Design review: a nanobody against a ParB/Sulfiredoxin domain-containing protein

The target is a ParB/Sulfiredoxin domain-containing protein from Bacteroidota. In both chains, residues are numbered sequentially along the sequence shown.

Target sequence: MELSLEEIEDRFNRIGKKTEKDKKHEEIFQAFELSTHKAVIPLWHTENKDIDLKKQSNDVPEIFCGVGFTILQNIDIEMLFTKIDVGNSEMFIEKELYNTSLLGEKISEIINHWENNEKLIPPTITINEINSERPLFPTDGKHRINVAHYFGATRIPILVYNQELKKVKEILL
Starting nanobody sequence: QVQLVETGGGLVQPGGSLRLSCTASGFTSGIIRMTWYRQAPGKQRELVAVIIIPDDTTNYTDSVRGRFTISRDNTKNMVYLQMNSLKPEDTAVYYCNVNRGDSWGQGTQVTVSS

Backbone model:
């Protein structure tokens, strides 16, 4: 069964009502399909006081309390790509930031934030002991890394838990 | 000082199941990672499974993926390793670890006898 994008949208509209978020996603996605999208500048929170890790999880366990983190500034994004393990997923090709996966809404959300000059939390990078050739793992922010790279970022901040800071620096710096 | 206690090992037939438990105490900083390792006689200690807190991101070495499940109790500093479809090559002493630290418990012996 092959449906055009317009036919899919018509079915969605008839089954349920679109939210403002859905409309914004479709607007941004269509701009990419038509090659009329705006360039955006990735913006990040760069200070610890602006980041609340407890809000990133539905249930923060007591044993996590007291965990500190450090933001490493100006990490070379291409070097980061050589060290992170994203499973079978490859980083998206710049011209095809969107694909047929369910990632499209997350990508649009990131672009919308940056179009409005809103800062996002840096990706969280942890040690991956399972794959020595890809010794880092993004526990959060894989989509943000991809979108930043697509829009030409060469350096980004990353968030690292203090318990892993020394080892992550050894890998990246 | 950190103390790690592993329990739940035993002798089991191939295809059987075991559930290992690990309790961590004495830590002076928060826990972001709990890991199961194993060591078979004459071999080096190898990673089995990891859980990253707070979002419970998990990962496994390829030899156990789909058979073993790491989990934790949200209200306790305990981590579990559910081991299903056990094979003789899973025979080892299993150890848990916190934050990739230097502290180790005595481990718990798992023996899968054909």

The structures and binding outcomes below were computed by a structural model, not measured; they are likely, but unverified.

The first variant combined I31Y and N59I. Here's the takeaway for the pair: binding was predicted to deteriorate sharply, and the starting design stayed the running best. In CDR1, binder I31 had shared a backbone-to-backbone hydrogen bond with target I63 and rested its side chain on the same residue. In CDR2, binder N59 had lain against target I130. With both replacements, the model no longer placed the nanobody with confidence. The larger, partly polar tyrosine may have suited I63 poorly, but the two changes were not separated.

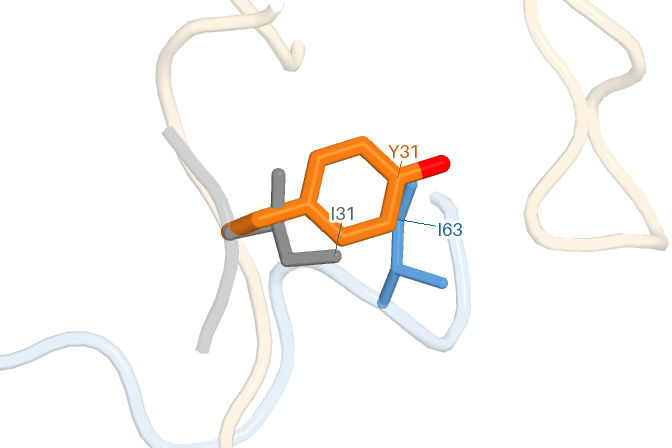
Close-up of I31Y, laid onto the earlier design's pose, with the old side chain in gray, the new one in orange and target residue I63 in blue. Only one of the repeated predictions is pictured each time, with dashes for its possible hydrogen bonds; some don't hold up in repeat predictions, and the text doesn't count them.

The next variant paired G30R in CDR1 with I52V in CDR2. Taken together, they appeared to disfavor binding strongly in the model, and neither was kept. The backbone of binder G30 had made a hydrogen bond to target Q163, while binder I52 had touched target T139. Neither contact could be confirmed afterward, because the predicted pose became unreliable. A likely factor is the long, charged arginine, introduced where glycine had no side chain at all; I52V was a much smaller change.

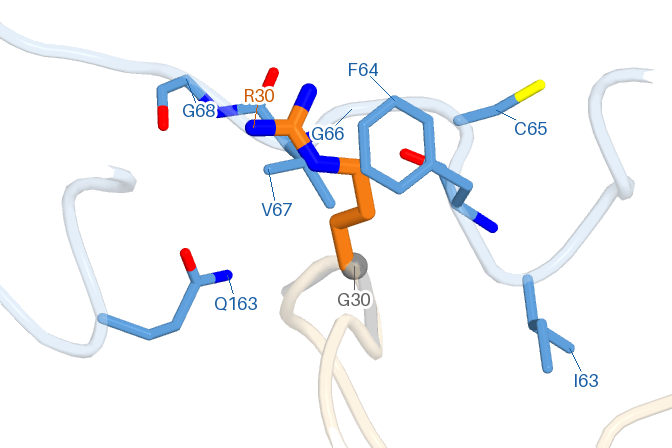
Close-up of G30R, laid onto the earlier design's pose, with target residues I63, F64, C65, G66, V67, G68 and Q163.

I32G and I53L came next, one in CDR1 and one in CDR2. Binding to the target after these replacements: greatly reduced, tentatively, by the model's estimate. The starting design remained the running best. Binder I32 had covered target F64, V67, Y161 and E164, and binder I53 had sat against target P61, I63 and F64. I32G removed a whole hydrophobic side chain from a largely nonpolar area, which may explain much of the loss. I53L kept a similar size and character, so its own effect remains unclear.

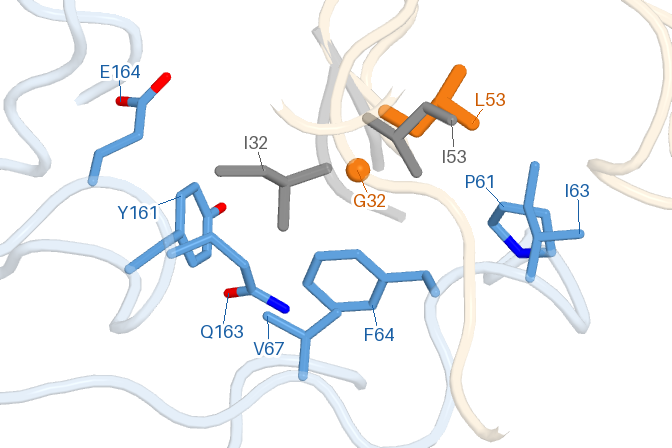
Close-up of I32G and I53L, laid onto the earlier design's pose, with target residues P61, I63, F64, V67, Y161, Q163 and E164.

Another variant carried F27W and R33K, both in CDR1. Its affinity for the target was estimated to be far lower than that of the running best, which was therefore unchanged. Binder F27 had only brushed target I63. Binder R33 had done much more: its side chain hydrogen-bonded to the backbone of target I127, lay against that residue, and formed salt bridges with target E129 and E164. Lysine keeps the positive charge, so charge alone may not replace what arginine provided, although F27W could also have contributed.

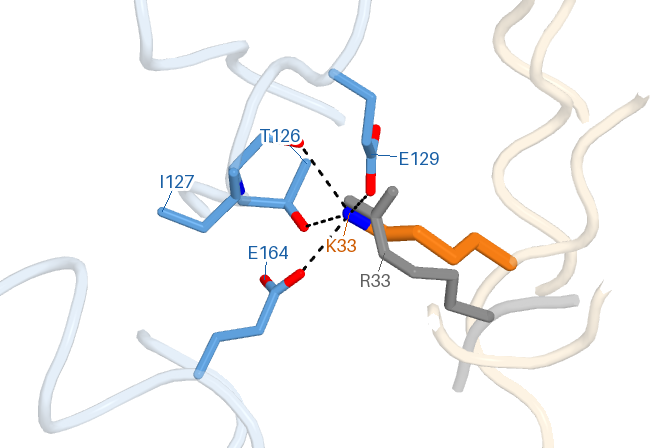
Close-up of R33K, with target residues T126, I127, E129 and E164.

The following variant made three replacements: G30L, T57Y and R100H. Together they probably impaired binding severely, according to the model, and none was carried forward. The hydrogen bond from the backbone of binder G30 to target Q163 was no longer supported by a dependable pose. The same was true of the contacts of binder T57 with target F137 and T139, and of the salt bridge between binder R100, in CDR3, and target E129. Leucine's added bulk at position 30 is one plausible cause, but three simultaneous changes leave the blame unassigned.

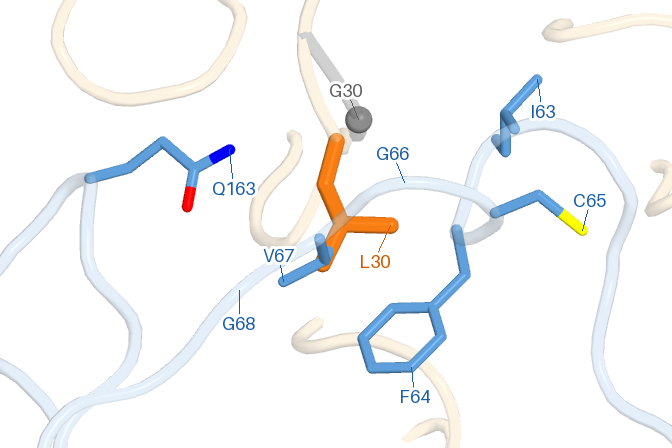
Close-up of G30L, laid onto the earlier design's pose, with target residues I63, F64, C65, G66, V67, G68 and Q163.

T57M and R100F were then tried together. Here's the takeaway for the pair: binding was predicted to improve, and both replacements entered the running best. Binder M57 kept the contacts with target F137 and T139 that T57 had made. Binder F100 gave up arginine's salt bridge with target E129 but still touched that residue, while also reaching target I127 and K167. The broader nonpolar contact may have outweighed the lost charge pairing. Which of the two replacements mattered more cannot be told.

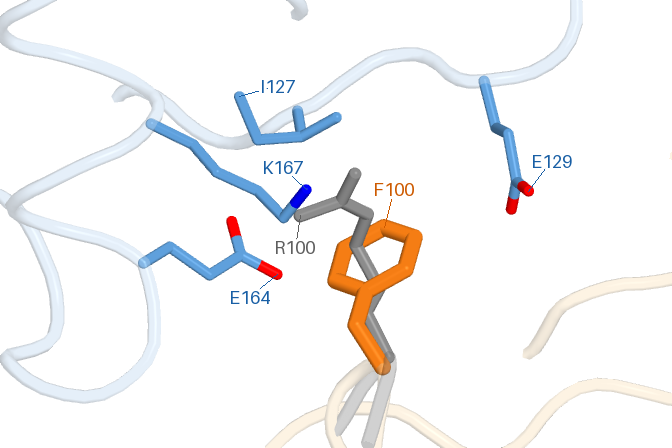
Close-up of R100F, with target residues I127, E129, E164 and K167.

On that new background came I32Q, R33Q and I53T. Taken as a set, they appeared to disfavor binding strongly in the model, and the running best stood. Binder I32 and I53 had covered the nonpolar stretch around target I63, F64 and V67, while binder R33 had held target I127 and a salt bridge with target E164. All three newcomers are polar and uncharged. They would be expected to suit the nonpolar surface less well and cannot restore the charge pairing, but their separate shares are unknown.

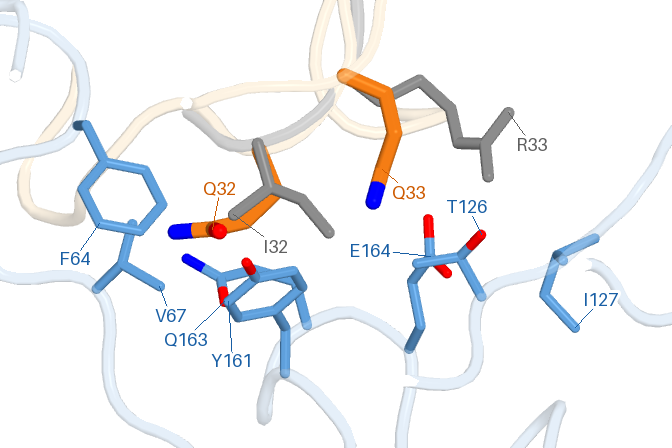
Close-up of I32Q and R33Q, laid onto the earlier design's pose, with target residues F64, V67, T126, I127, Y161, Q163 and E164.

F27L, R33G and F100A followed. Binding to the target after these three: greatly reduced, tentatively, in the prediction, so all were dropped. Binder F27 had rested on target I63, R33 had engaged target I127 and E164, and F100 had spanned target I127, E129 and K167. Each replacement was smaller than the residue it displaced, and R33G also removed a positive charge facing an acidic residue. The combined loss of side chain is a reasonable explanation, without singling out one position.

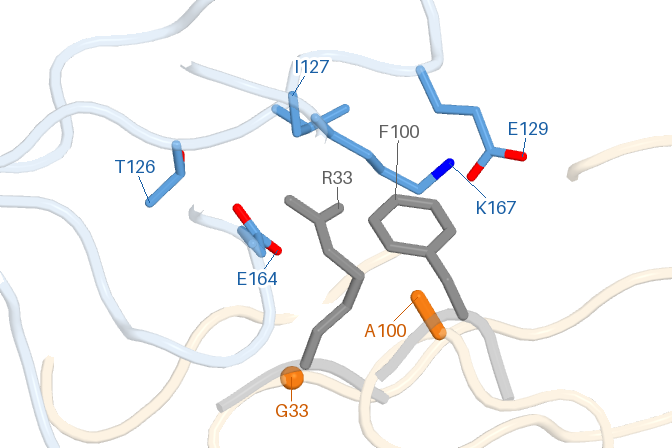
Close-up of F100A and R33G, laid onto the earlier design's pose, with target residues T126, I127, E129, E164 and K167.

The next variant joined R33Y with M57A and N59H in CDR2. Its affinity for the target was estimated to be far lower than that of the running best, which remained in place. Tyrosine is large and aromatic but lacks the positive charge that had paired binder R33 with target E164. Alanine offers far less surface than the methionine that had covered target F137 and T139. Binder N59 had met target I130, and what histidine did there cannot be separated from the rest. The lost charge is the simplest candidate.

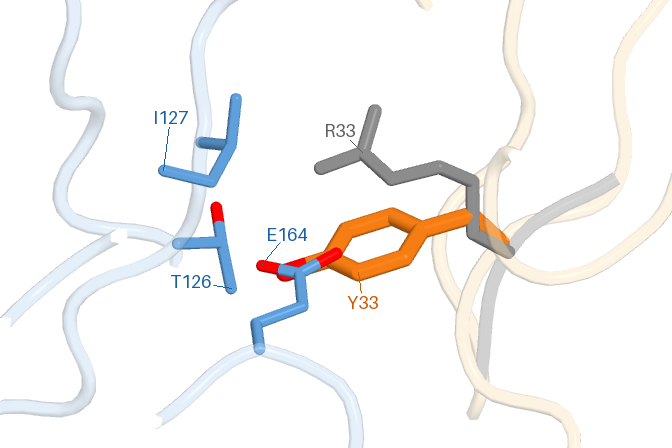
Close-up of R33Y, laid onto the earlier design's pose, with target residues T126, I127 and E164.

M57Q and N59T were confined to CDR2. Together they probably impaired binding, and by a wide margin in the model; the running best did not change. Binder M57 had lain across target F137 and T139, and binder N59 against target I130. Glutamine is about as long as methionine but more polar, which may suit the aromatic face of F137 less well. N59T could have added to the loss, and the contacts do not settle the matter.

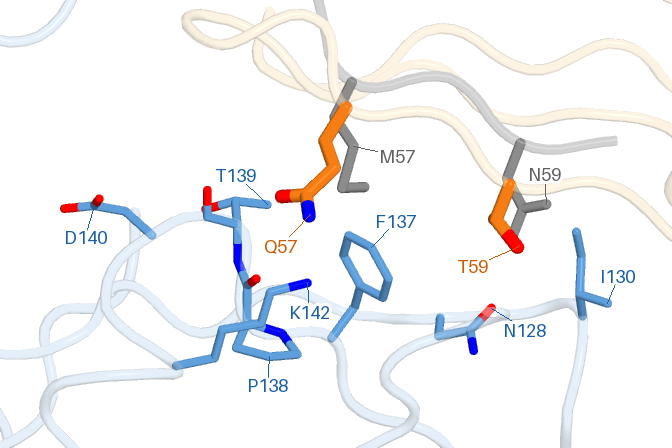
Close-up of M57Q and N59T, with target residues N128, I130, F137, P138, T139, D140 and K142.

A set of three nonpolar exchanges came next: I32V, I53F and F100I. Here's the takeaway: binding was predicted to improve, and all three joined the running best. Binder V32 kept target V67 and Y161, gained Q163, and let go of F64 and E164. Binder F53 still covered target P61, I63 and F64, and binder I100 kept all of F100's partners. Elsewhere, binder P54 now reached target V60, and the side chain of binder R72 gained a salt bridge with target D59 and a hydrogen bond to its backbone. That added charge pairing may have helped, though no single replacement can claim it.

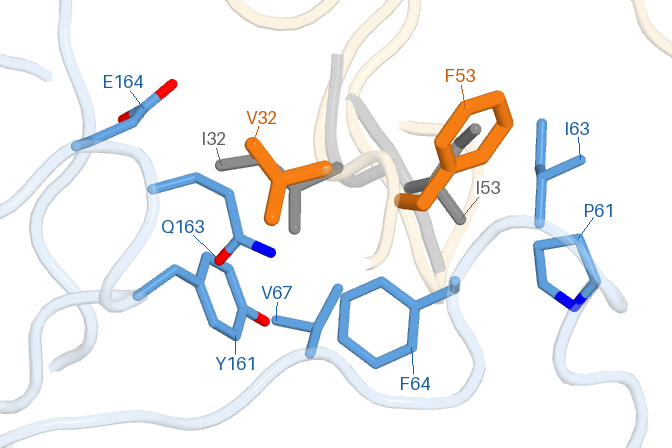
Close-up of I32V and I53F, with target residues P61, I63, F64, V67, Y161, Q163 and E164.

I31V and M57V were then combined. Taken as a pair, they appeared to favor binding in the model, and both were carried forward. Binder V31 kept the backbone-to-backbone hydrogen bond and the side-chain contact with target I63. Binder V57 still lay against target F137 and T139. The one recorded loss was binder I100's contact with target K167. The contacts therefore do not explain the gain; they show only that smaller nonpolar side chains preserved the local partners.

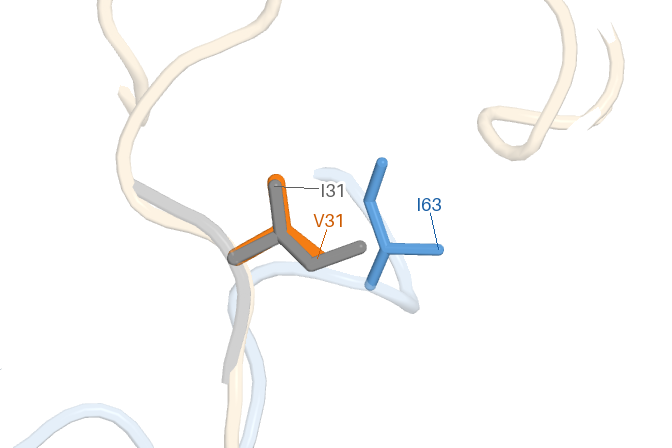
Close-up of I31V, with target residue I63.

The next variant paired V31I, which restored the earlier isoleucine, with P54G. Binding to the target after these replacements: greatly reduced, tentatively, by the model's reckoning, and the running best was retained. Isoleucine at position 31 had been accommodated in earlier designs, so P54G draws more suspicion. Binder P54 had touched target S57, V60 and F64, and glycine has no side chain to take its place. Even so, the pair was not tested apart on this background.

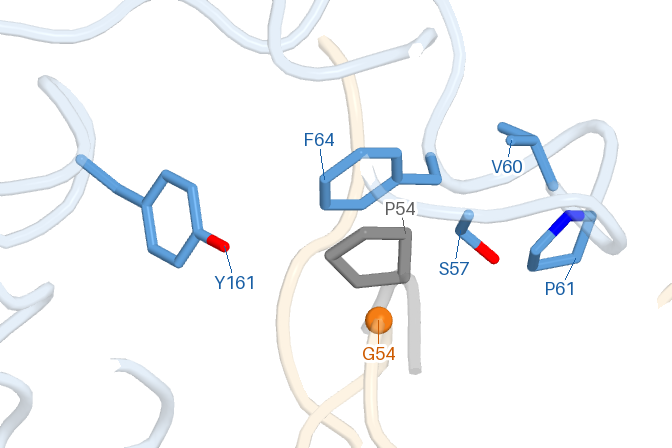
Close-up of P54G, with target residues S57, V60, P61, F64 and Y161.

R33L, V57Q and I100K were tried together. The variant's affinity for the target was estimated to be far lower than that of the running best, and none of the three was kept. Leucine lacks the charge that had paired binder R33 with target E164. Glutamine and lysine brought polarity or charge to positions where valine had met target F137 and T139, and isoleucine had met target I127 and E129. This mismatch in charge and polarity may explain the drop, but not how it divides among the three.

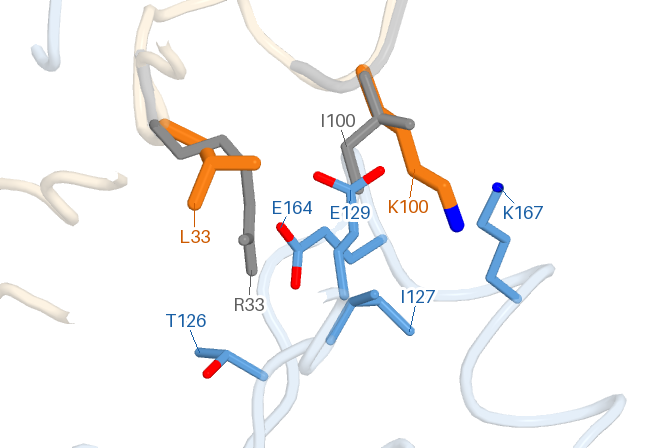
Close-up of I100K and R33L, laid onto the earlier design's pose, with target residues T126, I127, E129, E164 and K167.

G30P and R33K formed another CDR1 pair. Together they probably impaired binding, again severely in the model, and the running best was left as it was. The backbone of binder G30 had hydrogen-bonded to target Q163, and binder R33 had served both target I127 and E164. Proline put bulk where glycine had none, a plausible source of trouble. Lysine again kept the charge without rescuing the prediction, but its effect was not isolated.

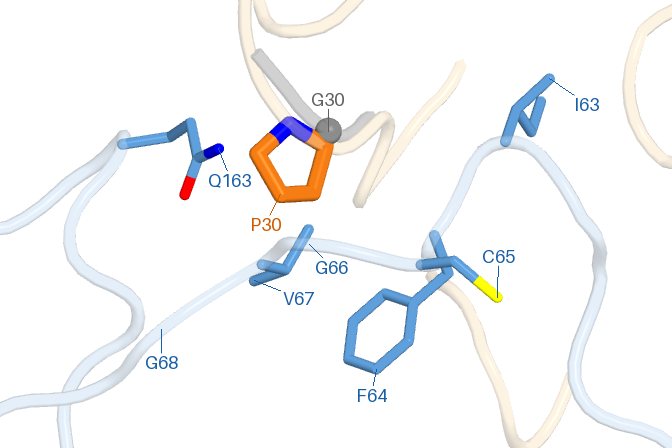
Close-up of G30P, laid onto the earlier design's pose, with target residues I63, F64, C65, G66, V67, G68 and Q163.

The overall best was the variant that added I31V and M57V. Relative to the start, it carries I31V, I32V, I53F, T57V and R100I, and its binding was predicted to be far better.

Best design sequence: QVQLVETGGGLVQPGGSLRLSCTASGFTSGVVRMTWYRQAPGKQRELVAVIIFPDDVTNYTDSVRGRFTISRDNTKNMVYLQMNSLKPEDTAVYYCNVNIGDSWGQGTQVTVSS

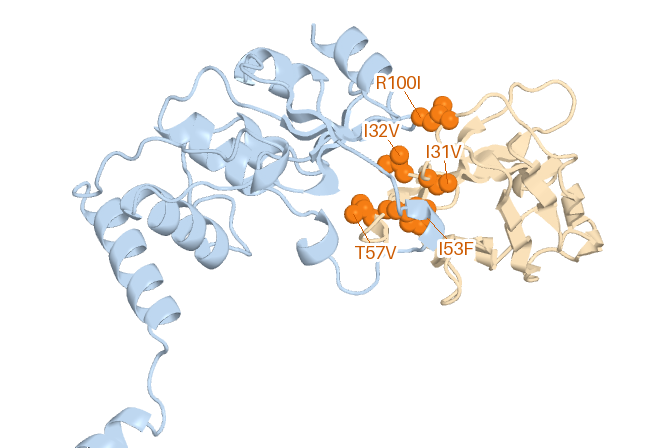
The whole final complex, with the target in pale blue, the binder in pale orange and the side chains that differ from the start as orange spheres.

For this target, the predictions favor a nanobody that covers the nonpolar area around target I63, F64, V67 and Y161. Binder positions 31 and 32 do this with valine or isoleucine, and position 53 with isoleucine or phenylalanine. Polar replacements or glycine at 32 appeared only in losing sets. Position 57, facing target F137 and T139, accepted threonine, methionine and valine, while glutamine, alanine and tyrosine there fell in losing sets. Position 100 did better with phenylalanine or isoleucine than with the original arginine, though always alongside other changes; lysine, histidine and alanine fared poorly in company.

The predictions also favor keeping G30, whose backbone meets target Q163, and R33, which reaches target I127 and E164. Every replacement tried at either position came in a losing set, including lysine at 33 on two occasions. P54 and N59 are best left alone for now, as is R72, which pairs with target D59. Since every variant changed at least two residues, these are leanings rather than isolated effects, and single replacements at 30, 33 and 54 would be the most informative next comparisons.